Scientist: The target is a DUF192 domain-containing protein from Gammaproteobacteria, possibly just one domain of it: MIMRILLLIFVTISVNANTNFIEANIGTKELMLEVANTQALRSKGLMDVKELNEDRGMIFFWPGAARRCMWMKDTYIELSVAFINREKKIVEIFDLEPENLESVCSSSRDIIAAIEMNKGWFSKNDIELLSKVELP

The starting design is a 65-residue minibinder: QLFKDNYETPDEFMDAMDQAHEELEEQGVTDAAEKDKEISAQMTEEHQALQNQWILKFVGAKKFQ

How does it sit?

Colleague: All structures and outcomes here are computed, not measured. The binder's first helix lies along the target loop from Pro63 to Ala66, and forms salt bridges with target Arg86 and Arg109. Its second helix meets target Gln39 and Arg42. The third hydrogen-bonds to target Asn37 and covers a hydrophobic patch formed by the target's Phe61, Ile112 and Leu135. The binder's tail follows the target strand around Phe21.

Scientist: In the first round, how does F58M/G60M affect the favourability of binding?

Colleague: It is predicted to fall sharply. Binder Phe58, in the third helix, rests against target Phe61, Lys88, Ile112 and Leu135, while Gly60 in the binder's tail only grazes target Pro136. With both methionines, no reliable bound arrangement emerges. Losing the ring from that patch is a plausible cause, but the changes aren't separated. The starting design remains the baseline.

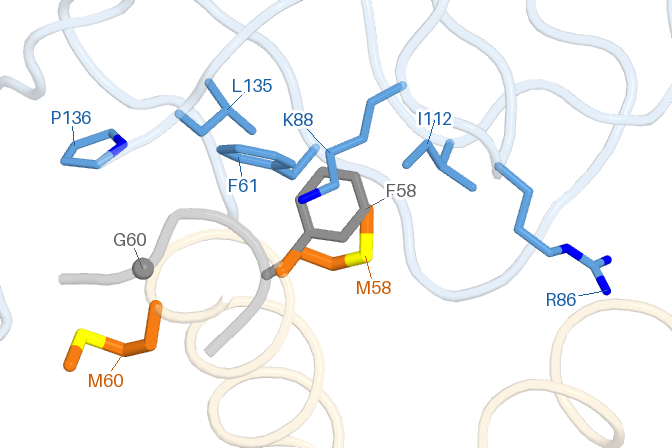
F58M/G60M near target Phe61, Lys88, Ile112, Leu135 and Pro136, with old side chains gray, new ones orange and target residues blue. Here and below, any dashes link polar atoms that lie close in one sampled model; some don't hold up in repeat predictions, and the text doesn't count them.

Scientist: Is binding stronger or weaker with K62S?

Colleague: Much weaker, by prediction, so it is dropped. Lys62, in the binder's tail, has no consistent contact with the target, yet the serine variant can't be placed with confidence. The contacts don't explain this.

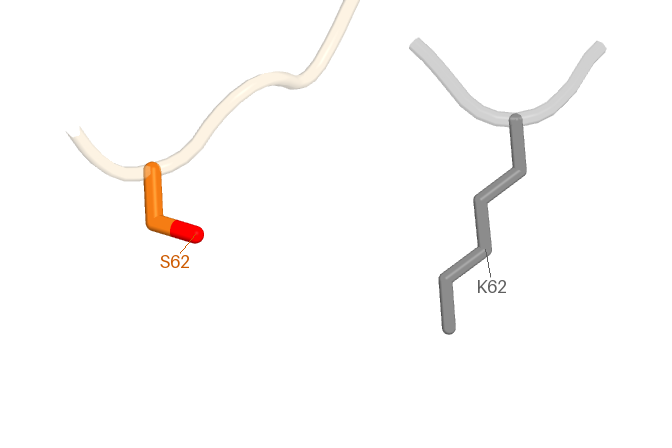
K62S laid onto the earlier design's pose, with no target residue close enough to draw.

Scientist: Would D18T bind less well than the baseline?

Colleague: Yes, far less well in the prediction. Binder Asp18, in the first helix, hydrogen-bonds to the backbone of target Ala65 and pairs with target Arg86. Neutral threonine can't form that salt bridge, which may be why, in this background, the binder finds no convincing position. The baseline stands.

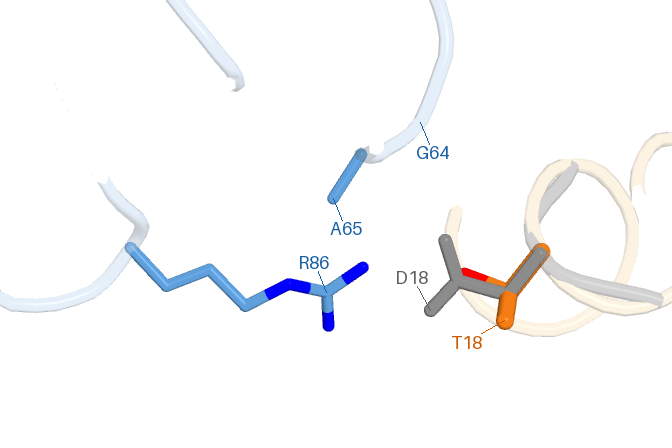
D18T laid onto the earlier design's pose, beside target Gly64, Ala65 and Arg86.

Scientist: What does K35R do to the favourability of binding?

Colleague: The computed favourability drops steeply. Binder Lys35, in the second helix, just brushes target Ala66, and with arginine the placement becomes uncertain. The charge is preserved, and so slight a contact offers no clear explanation. Lysine stays.

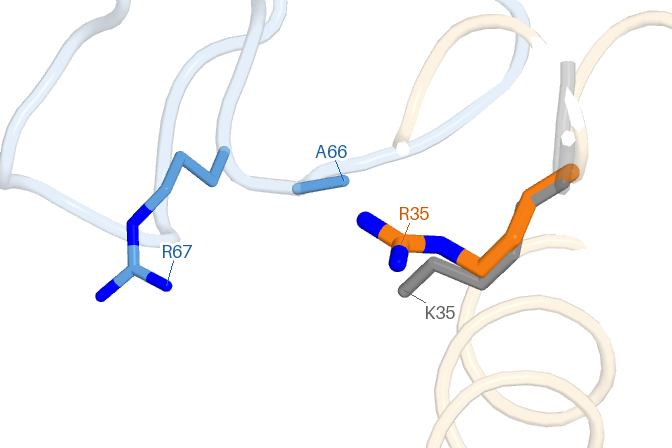
K35R beside target Ala66 and Arg67.

Scientist: Stronger or weaker for K37E/V59W?

Colleague: Neither; predicted binding is about equal. Binder position 37, in the second helix, hardly reaches target Gln39 with either charge. In the third helix, binder Val59 touches target Leu135, and tryptophan extends to target Phe61, Ile84, Lys88, Ile112 and Val133 too. However, binder Asp18 and Ser40 lose their hydrogen bonds to target Ala65 and Arg42, and binder Ile39 leaves target Pro63. The gains and losses may cancel, and neither change is kept.

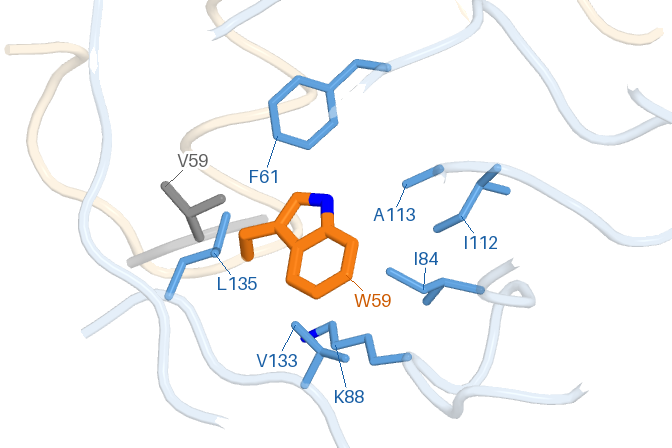
V59W among target Phe61, Ile84, Lys88, Ile112, Val133 and Leu135.

Scientist: Would D18T/H21Q bind less well than the baseline?

Colleague: No, it is predicted to bind far better, and becomes the baseline. Binder Thr18 gives up the salt bridge but keeps the hydrogen bond to target Ala65 and also nestles against it. One helical turn along, binder Gln21 does what histidine does, bonding to the backbone of target Pro63 and touching target Ala66.

Since D18T alone fares badly, H21Q makes the difference when threonine is present, though its effect alone is unknown. Perhaps flexible glutamine lets both residues reach the target backbone more comfortably.

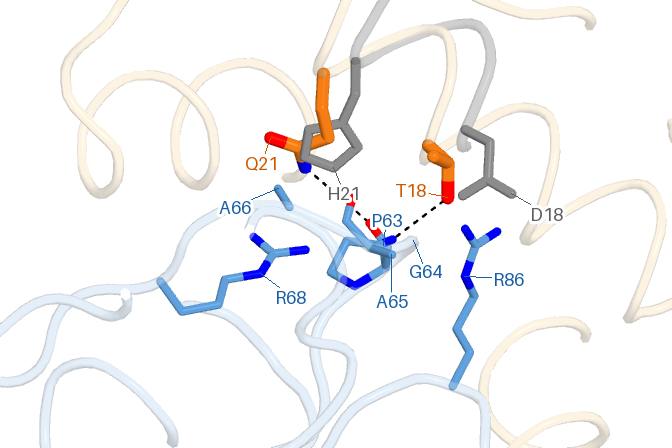
D18T/H21Q beside target Pro63, Gly64, Ala65, Ala66 and Arg86.

Scientist: On this baseline, how does K62S affect the favourability of binding?

Colleague: It again falls heavily in the prediction. Binder Lys62 still has no lasting partner on the target, and serine again leaves the complex poorly defined. An effect on the binder's own shape or charge is conceivable, but that is conjecture. Lysine is retained.

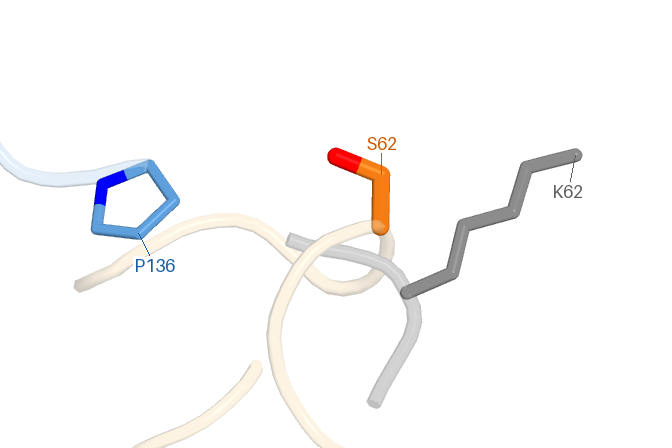
K62S near target Pro136.

Scientist: Does Q21Y make binding stronger or weaker?

Colleague: Far weaker, as modelled. Binder Gln21 hydrogen-bonds to the backbone of target Pro63 and lies against target Ala66, whereas the tyrosine variant has no dependable fit. Its ring probably takes too much room and puts its polar group too far out to replace that bond. Glutamine stays.

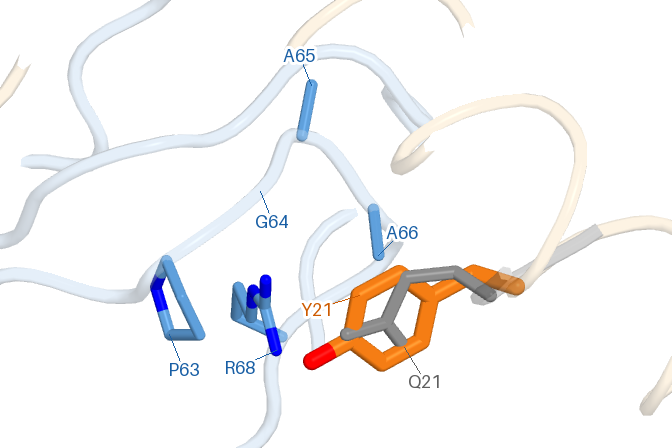
Q21Y beside target Pro63, Gly64, Ala65, Ala66 and Arg68.

Scientist: Would D36A/Q51N bind less well than the baseline?

Colleague: Yes, it is expected to bind much less well, and is set aside. Binder Asp36, in the second helix, forms a salt bridge with target Arg42, and binder Gln51, in the third, leans on target Pro63. Removing the charge and shortening the amide side chain leaves no trustworthy pose. This round can't apportion the blame.

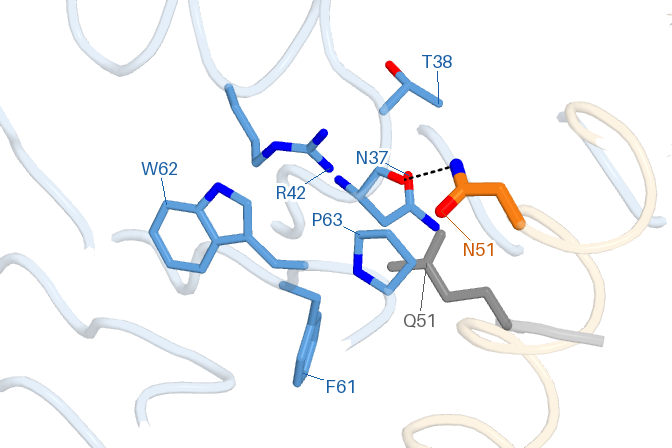
Q51N near target Asn37, Arg42, Phe61, Trp62 and Pro63.

Scientist: How does the favourability of binding respond to Q51F?

Colleague: It goes up in the prediction, and the change joins the baseline. Where glutamine touches only target Pro63, binder Phe51 reaches target Asn37, Phe61 and Trp62 as well. Binder Phe13 also comes against that proline. Aromatic rings pack well with proline and with each other, so phenylalanine likely fills this largely nonpolar site better.

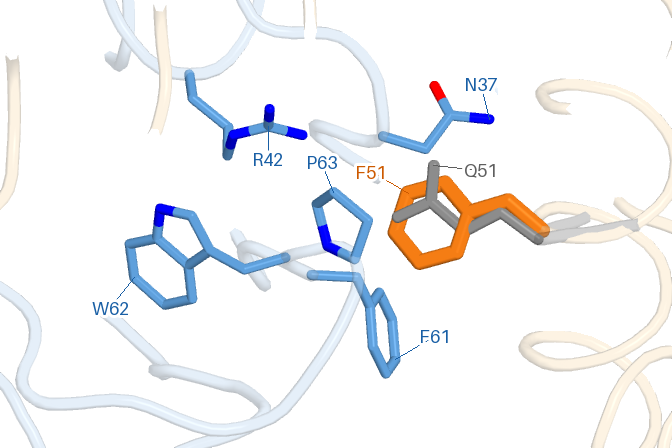
Q51F near target Asn37, Arg42, Phe61, Trp62 and Pro63.

Scientist: And D36A alone: stronger or weaker?

Colleague: Predicted binding is much weaker. Alanine can't replace the salt bridge from binder Asp36 to target Arg42, and the binder has no well-defined seat. With the change isolated, that charge pair looks like an important anchor. Aspartate stays.

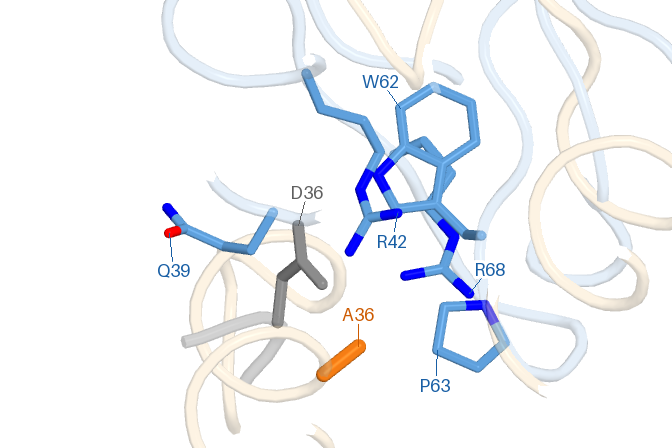
D36A laid onto the earlier design's pose, near target Gln39, Arg42, Trp62, Pro63 and Arg68.

Scientist: Would K37N bind less well than the baseline?

Colleague: No, about as well, by prediction. Binder Lys37 now rests against target Gln39, and asparagine substitutes a hydrogen bond to the same residue. Such a bond may gain little because both partners must give up bonds to water. The change isn't carried forward.

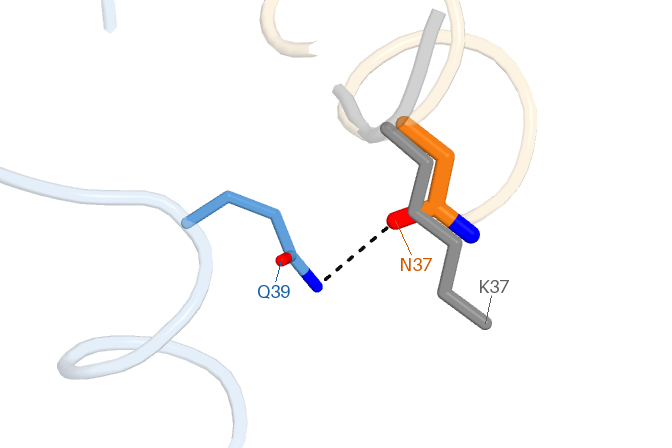
K37N beside target Gln39.

Scientist: What happens to the favourability of binding with T18Y?

Colleague: It is computed to drop a long way, so threonine stays. Binder Tyr18 lies against target Gly64, Ala65 and Arg86, but loses threonine's hydrogen bond to the Ala65 backbone. Binder Gln21 shifts its packing from target Ala66 to Gly64, while binder Phe13 and Ala32 lose touch with target Pro63 and Cys69, respectively. The bulky ring seems to disturb the fit along the whole loop.

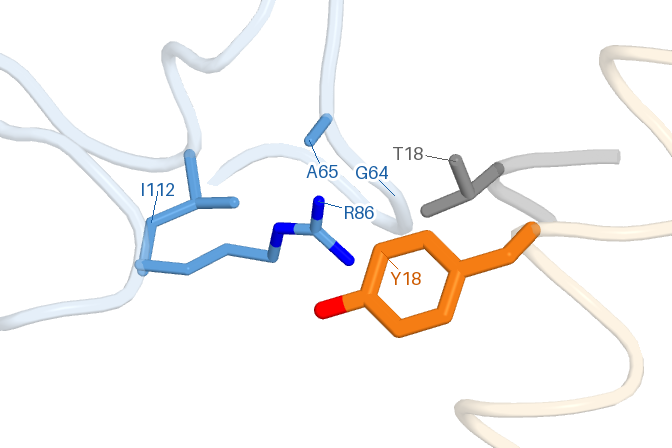
T18Y near target Gly64, Ala65, Arg86 and Ile112.

Scientist: Is I55L/Q65D stronger or weaker?

Colleague: Weaker in the prediction, so neither change is kept. At binder position 55, in the third helix, leucine preserves the contact with target Phe61 and adds target Asn37. At the binder's tip, Gln65 lies against target Phe21 and shares a backbone-to-backbone hydrogen bond with it, whereas aspartate only skims target Thr19 to Phe21. Elsewhere, binder Phe58 gains target Leu135 and binder Val59 loses target Ile22. A loosened tail could explain the decline, but neither change is isolated.

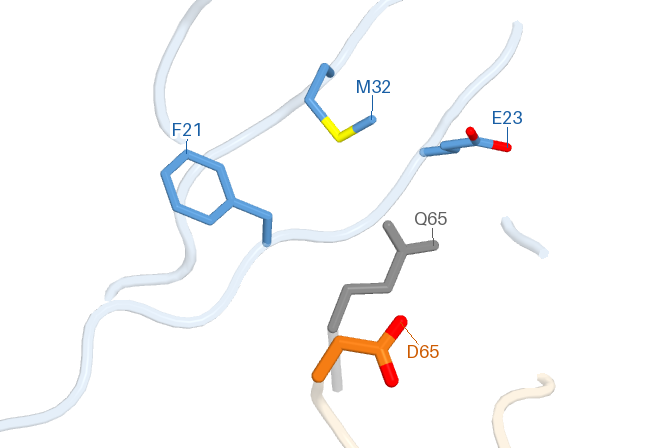
Q65D near target Phe21, Glu23 and Met32.

Scientist: Would F51W bind less well than the baseline?

Colleague: Yes, less well, as modelled. Binder Trp51 still meets target Phe61, Trp62 and Pro63, but no longer Asn37. Binder Phe13 and Met14 both come off that proline, although Met14 picks up target Ala65 and binder Phe58 gains target Leu135. The larger ring may crowd the first helix, so phenylalanine appears the better size, and it stays.

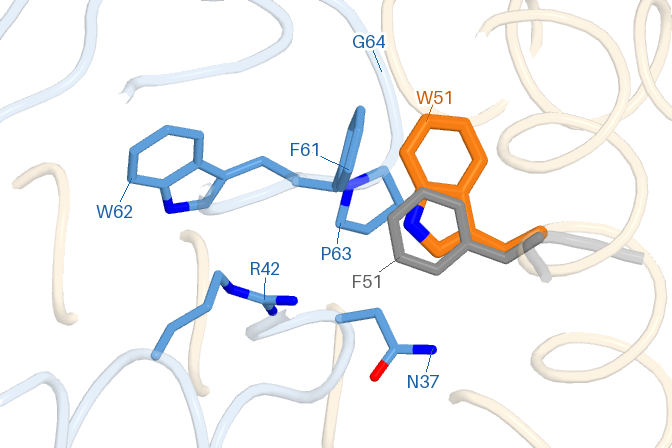
F51W near target Asn37, Phe61, Trp62, Pro63 and Gly64.

Scientist: How does M43F affect the favourability of binding?

Colleague: It is predicted to be essentially unaffected. Binder position 43, in the loop between the second and third helices, touches target Pro63 with either side chain, while binder Phe13 loses its contact there. Another ring may simply compete for the same surface. The baseline holds.

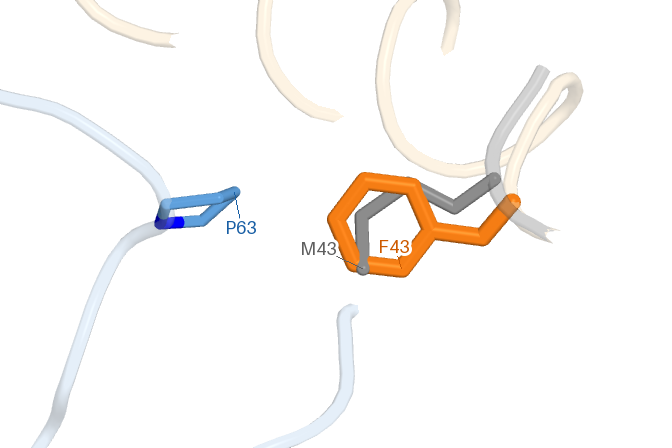
M43F beside target Pro63.

Scientist: Which design comes out best overall?

Colleague: The one carrying D18T/H21Q/Q51F, with a confidently modelled interface and far better predicted binding than the start: QLFKDNYETPDEFMDAMTQAQEELEEQGVTDAAEKDKEISAQMTEEHQALFNQWILKFVGAKKFQ

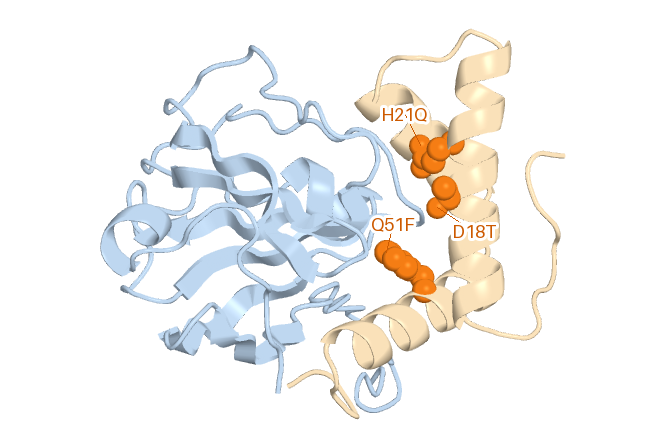
The whole final complex, with the target pale blue, the binder pale orange and the side chains changed by D18T/H21Q/Q51F as orange spheres.

Scientist: So what does this target want from a binder?

Colleague: The predictions favour a fitted hydrophobic centre around target Phe61 and Pro63. Binder Phe51 spans both, with binder Phe13, Met14, Met17 and Met43 around the proline and binder Ile55, Phe58 and Val59 on the phenylalanine. Beside this centre, they favour modestly sized polar side chains that bond to the target loop's backbone, namely binder Thr18 together with Gln21.

They also favour keeping binder Asp36 opposite target Arg42. The best design retains the salt bridge from binder Glu25 to target Arg109, the hydrogen bonds from binder Gln48 and Asn52 to target Asn37, and the tail's pairing with target Phe21, though none is probed alone.

In the binder, the predictions argue against tyrosine at 18 or 21, tryptophan at 51 and, less certainly, losing the ring at 58. K35R and K62S are also disfavoured despite little or no contact, while the changes tried at 37 and 43 matter little. Extra bulk looks useful only where it fills space without displacing neighbouring contacts.